# Mutating a minibinder against a Fusobacterium HMA domain

The target was an HMA domain-containing protein from Fusobacterium.

Target sequence: MKLNLKIDGMGCEHCVKSVREALEEIKGIKVLDVKIGSAEIEAENDSVLNEIREKLDDAGYDLVR

Starting minibinder sequence: SEVEREAEAFVKEAEKAKTIKEIIRVLRKFESNPYLRELIEVFYRLLEDASEEAYHREAKRMRDILKRYRLSYEVRRRLRKFMFKVWEVAKANQ

The two are predicted to dock like this:
């Protein structure tokens, strides 16, 4: 399924790169696109959302949804 | 922890600030607090330099500070949100 993530704290293209790299570390998801303020991923279901939140937090960003 | 308590007191007031004058007022109120010194410096640097490069640099510095302080998720989230607001206000004021 495709998930659209709303992400706070992304102010520039350097932030886009950092978010993409953080999301790519998560097993079981495919990163489709990352833009300022958002990302689109593909996963089997939404059970991965907690791991996404934790990974983004560790990188300095907040999953809002 | 004492740093958690002080950071929470800061962010509670910081969230209310909307203008550059209000932001500076909050920063001045807390700038002598030894627990918050590194955090306050981040915000002052963003007020002086609102470039995208400065935001990226200060965001990395904020990440390192928040890891060392062992703050709760809620306080970390509120501090990051304030940092973004300071940057947006600083950009608009230039």
């Amino acid at each position: 399924m495709k998930l659209n993530l709303k992400i706070d704290g992304m102010g520039c293209e350097h932030c886009v790169k950092s978010v993409r790299e953080a999301l790519e570390e998560i097993k079981g998801i495919k990163v489709l696109d990352v833009k300022i303020g958002s990302a689109e991923i593909e996963a089997e279901n939404d059970s991965v959302l907690n791991e996404i939140r934790e990974k983004l937090d560790d990188a300095g960003y907040d999953l809002v949804r | 922890s004492e740093v958690e308590r002080e950071a929470e007191a800061f962010v509670k007031e910081a969230e209310k600030a909307k203008t550059i004058k209000e932001i500076i007022r909050v920063l001045r109120k807390f700038e002598s607090n030894p627990y918050l010194r590194e955090l306050i410096e981040v915000f002052y640097r963003l007020l002086e330099d609102a470039s995208e490069e400065a935001y990226h640099r200060e965001a990395k510095r904020m990440r390192d500070i928040l890891k060392r302080y062992r703050l709760s998720y809620e306080v970390r989230r509120r501090l990051r949100k304030f940092m973004f607001k300071v940057w947006e206000v600083a950009k608009a004021n230039q």

All structures were generated by a model, and every effect on binding was predicted from those interfaces rather than measured.

## Helix 5 and the target's aspartates and glycines

The first design carried R76E, replacing an arginine on binder helix 5 that formed a salt bridge with target D57. Compared with the starting sequence, which served as the initial reference, it was predicted to diminish binding greatly. The mutant could not be placed on the target with confidence. The charge reversal probably turned an attraction to D57 into repulsion, and R76 was kept.

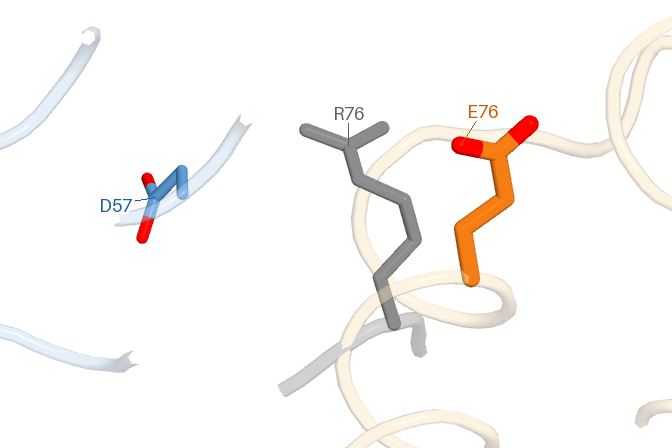
R76E beside target D57, with the old side chain in gray, the new one in orange and the target in blue. Dashes in these pictures mark polar contacts in a single prediction; the description keeps to bonds found in a majority of the models.

F84L changed a helix 5 phenylalanine that rested against target G9. The mutation was predicted to diminish binding and was dropped. No reliable model of the complex emerged, but glycine leaves its backbone exposed, and a flat ring may cover that surface better than a branched leucine can.

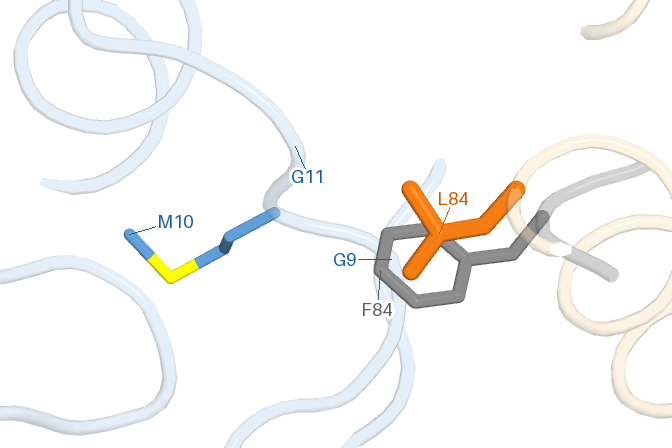
F84L with target G9, M10 and G11.

Binder R80, which formed salt bridges with target D57 and D62 and lay against G60, was mutated in R80Q. Predicted binding diminished sharply, so the reference stayed unchanged. The bound position of this design was uncertain. Glutamine can form hydrogen bonds but is shorter than arginine and neutral, so it was probably a poor partner for the aspartates.

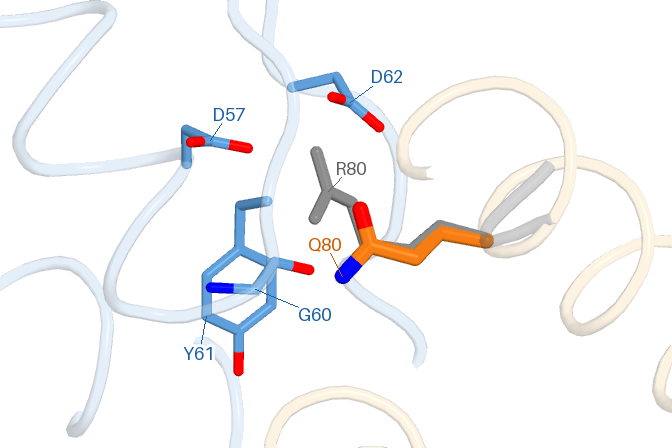
R80Q laid onto the reference pose, with target D57, G60, Y61 and D62.

R80I put a hydrophobic side chain in place of the same salt-bridging arginine. This too was predicted to diminish binding greatly, and it gave no dependable pose. With a polar and a nonpolar replacement both faring badly, the likely requirement was the positive charge and reach of arginine, which was retained.

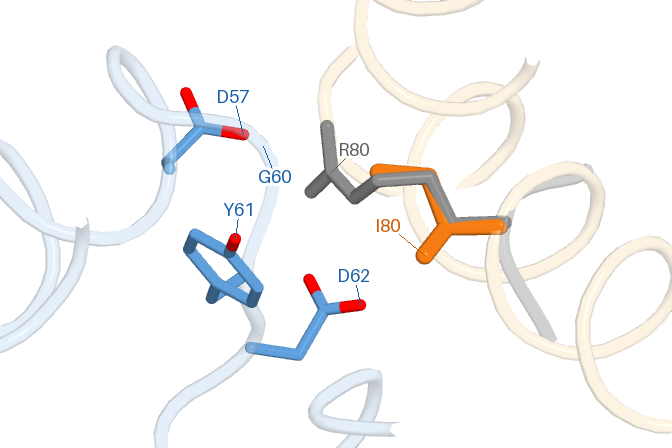
R80I superimposed on the reference pose, near target D57, G60, Y61 and D62.

## Around the target's cysteines and neighbouring loops

On binder helix 4, H56F replaced a histidine that leaned on target H14. It was predicted to boost binding, and this design became the reference. F56 kept the H14 contact and also met target C12 and C15. A larger, less polar ring plausibly suited this patch, since aromatic rings sit well against both histidine and cysteine sulfur.

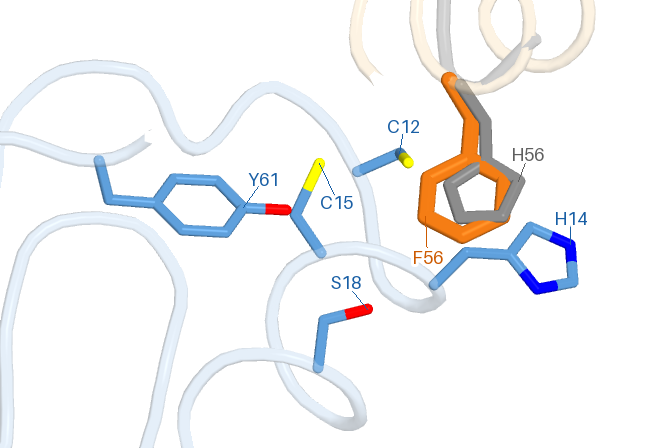
H56F among target C12, H14, C15, S18 and Y61.

M83R altered a helix 5 methionine that had no consistent contact with the target. The prediction was a boost in binding, and the mutation joined H56F in the reference. R83 donated a hydrogen bond to the backbone of target G60, while binder Y55 gained packing against target G9 and binder R80 against target D57. The long polar side chain apparently gave an unused position a hold on the loop and may have helped seat the surrounding interface.

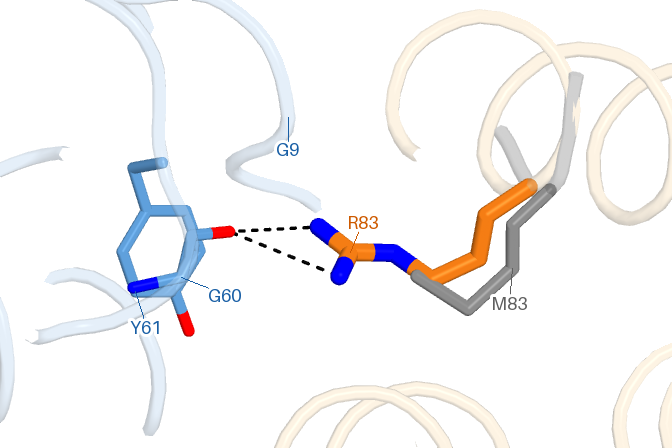
M83R with target G9, G60 and Y61.

F84L was then made in the H56F/M83R reference, where binder F84 still covered target G9. Here it was predicted to diminish binding greatly and was discarded. L84 only grazed target G9, M10 and G11, and binder Y55 lost its packing against G9. Binder R80 gained a contact with target Y61, and binder R83 a hydrogen bond to the G9 backbone, but these seemingly could not make up for the missing ring.

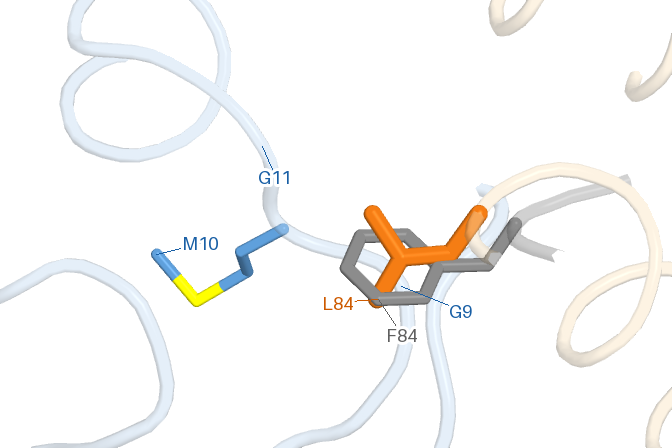
F84L in the H56F/M83R background, beside target G9, M10 and G11.

A59V enlarged a binder alanine on helix 4 that only brushed target Y61. It was predicted to boost binding, making H56F/A59V/M83R the reference. V59 packed against Y61, suggesting that its extra methyl groups filled a gap beside the ring. Elsewhere, binder F56 reached target S18 and binder Y73 gained a hydrogen bond to target D62.

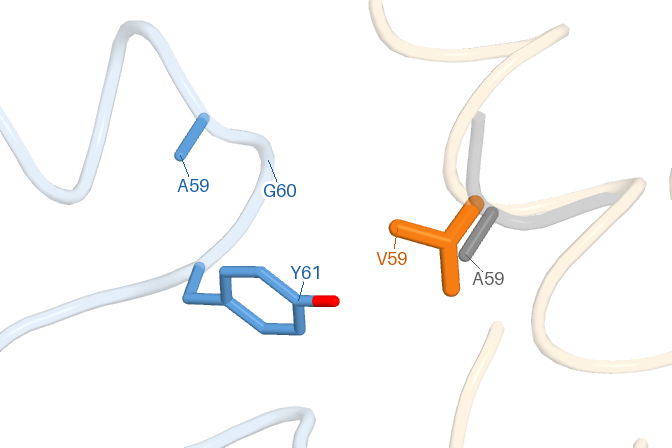
Binder mutation A59V, with the target's A59, G60 and Y61.

The next design applied F84L to this updated reference, again exchanging the ring that lay over target G9. Predicted binding diminished, and F84 stayed. The leucine made only a glancing contact with G9. Packing was lost between binder Y55 and target G9 and between binder R80 and target D57, although R80 picked up target Y61. Because leucine fared worse in every background, the preference for phenylalanine probably reflected the local shape of the loop.

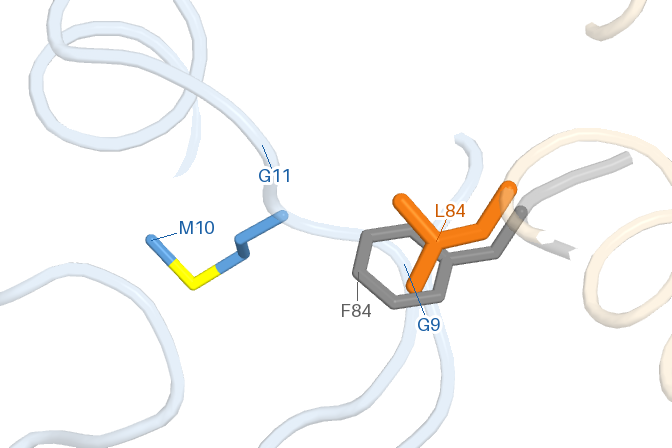
F84L in the H56F/A59V/M83R background, beside target G9, M10 and G11.

## Along helix 4 and over to helix 3

E52F exchanged a helix 4 glutamate that sat against target C12 for an aromatic residue. Binding was predicted to stay about the same, and the mutation was not adopted. F52 touched C12 as the glutamate had and found no further partner, so this contact seemed to depend little on charge or aromatic character.

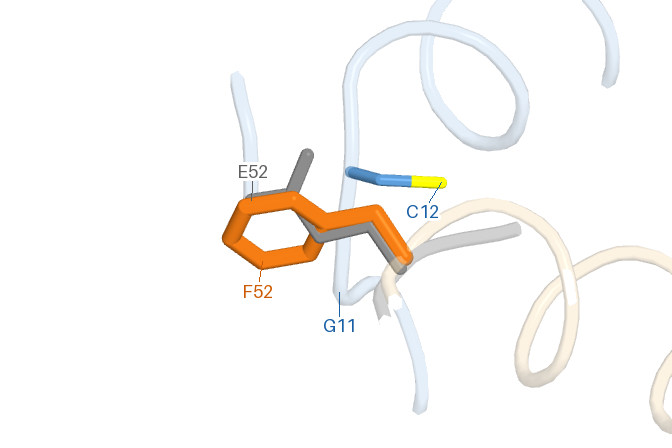
E52F next to target G11 and C12.

F56Y added a hydroxyl to the binder ring that now contacted target H14, C15 and S18. Predicted binding was essentially unchanged, and the reference kept F56. Y56 met the same residues, which suggested that the ring did the work and the hydroxyl was simply tolerated.

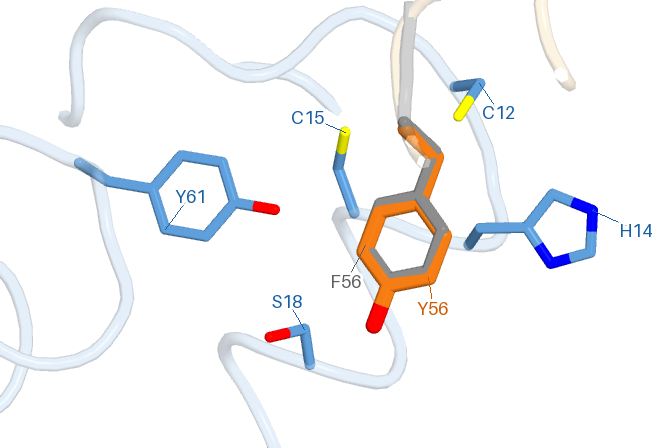
F56Y with target C12, H14, C15, S18 and Y61.

Farther along helix 4, R63W replaced an arginine that lay against target D58 and A59. This design was predicted to diminish binding severely and was set aside. W63 still touched target A59 and formed a hydrogen bond to the D58 backbone, but binder Y73 lost its hydrogen bond to target D62 and binder R80 its packing against target D57. The rigid, bulky indole may have shifted the interface, and removing a positive charge near the target's aspartates may have added to the cost.

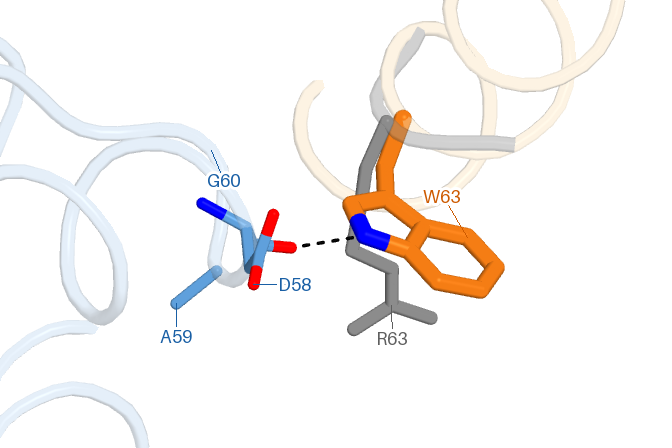
R63W beside target D58, A59 and G60.

Y44L changed a tyrosine on binder helix 3 that made no lasting contact with the target. It had little effect on predicted binding and was not carried forward. L44 did not engage the target either, as would be expected of a position outside the interface.

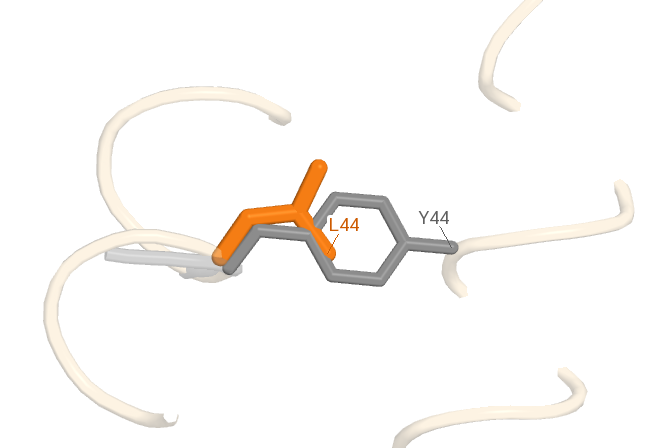
Y44L, with no target residue near enough to be drawn.

Back on helix 4, F56D put a short acidic side chain in place of the ring resting on target H14, C15 and S18. The mutation was predicted to diminish binding, so F56 remained. D56 reached only H14, and binder Y55 lost its contact with target G11. Taken with the histidine, phenylalanine and tyrosine designs, this suggested that the site favored a ring large and nonpolar enough to extend beyond H14 onto C15.

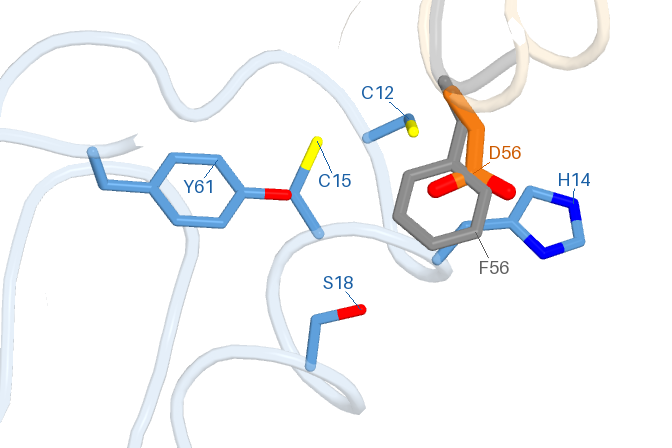
F56D among target C12, H14, C15, S18 and Y61.

## Helix 5 against the target's D8 to G11 loop

W87F reduced the size of a binder aromatic residue that covered target G11. The design was predicted neither to boost nor to diminish binding appreciably, and W87 was retained. F87 also lay against G11, so a single ring was apparently enough for this contact.

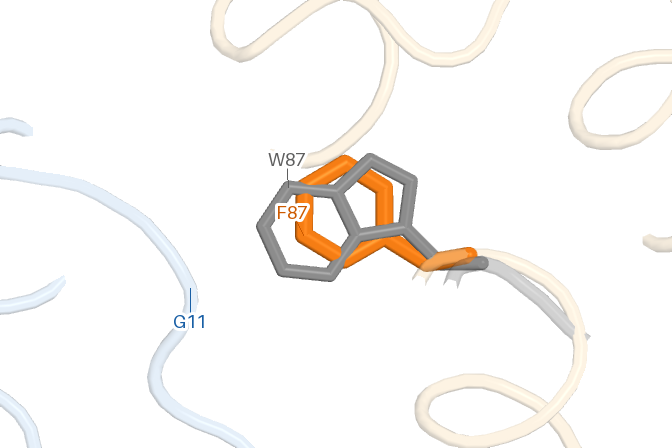
W87F with target G11.

K81R swapped one basic residue for another where the reference lysine formed a salt bridge with target D8. Predicted binding held roughly level, leaving the reference as it was. R81 made only marginal contact with D8, and the hydrogen bond from binder Y73 to target D62 disappeared. The contacts did not explain why these losses cost so little, though both interactions may have been minor. If so, the same lost hydrogen bond was unlikely to account for the R63W result by itself.

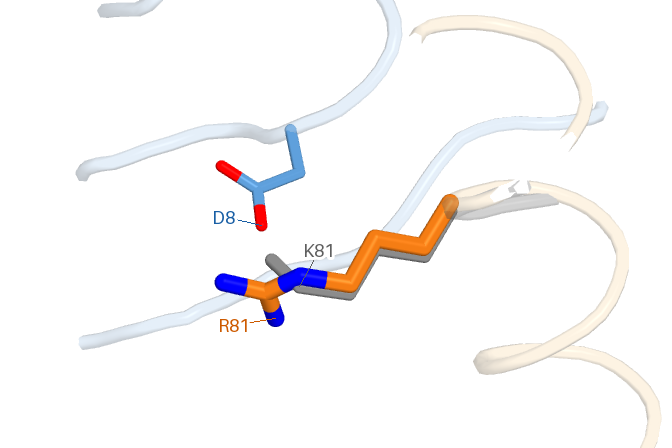
K81R with target D8.

## The whole interface

The best design overall was H56F/A59V/M83R. Together these mutations were predicted to boost binding greatly over the start, and the interface was modelled with confidence.

Final minibinder sequence: SEVEREAEAFVKEAEKAKTIKEIIRVLRKFESNPYLRELIEVFYRLLEDASEEAYFREVKRMRDILKRYRLSYEVRRRLRKFRFKVWEVAKANQ

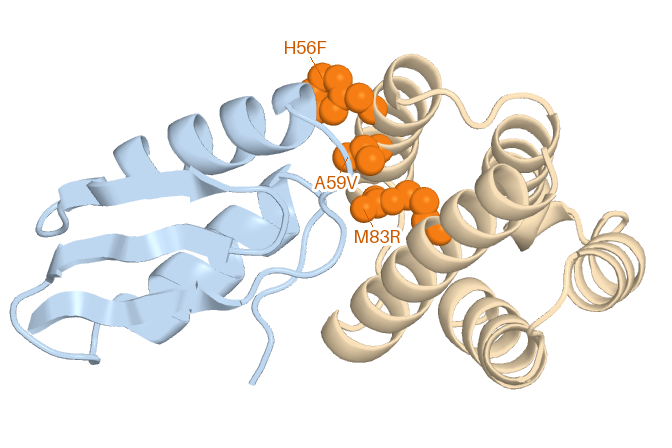
The final complex, with the target in pale blue, the binder in pale orange and the H56F/A59V/M83R side chains as orange spheres.

The predictions favored a binder that met the target's acidic surface with long, positive side chains: R76 at target D57, R80 spanning target D57 and D62, and R63 beside target D58. Arginine was also favored at binder position 83, where it reached the backbone of target G60.

Elsewhere they favored close packing. Binder position 56 did best with phenylalanine or tyrosine against target H14, C15 and S18, and position 59 with valine rather than alanine against target Y61. The target's G9 and G11 were covered by binder aromatics: F84, tryptophan or phenylalanine at 87, and Y55, which also hydrogen-bonded to the G9 backbone but was never mutated. Binder positions 44, 52 and 81 accepted the replacements tried without benefit.

The changes to avoid in the binder, by these predictions, were an acidic residue at 56 or 76, a neutral one at 80, tryptophan at 63 and leucine in place of the ring at 84.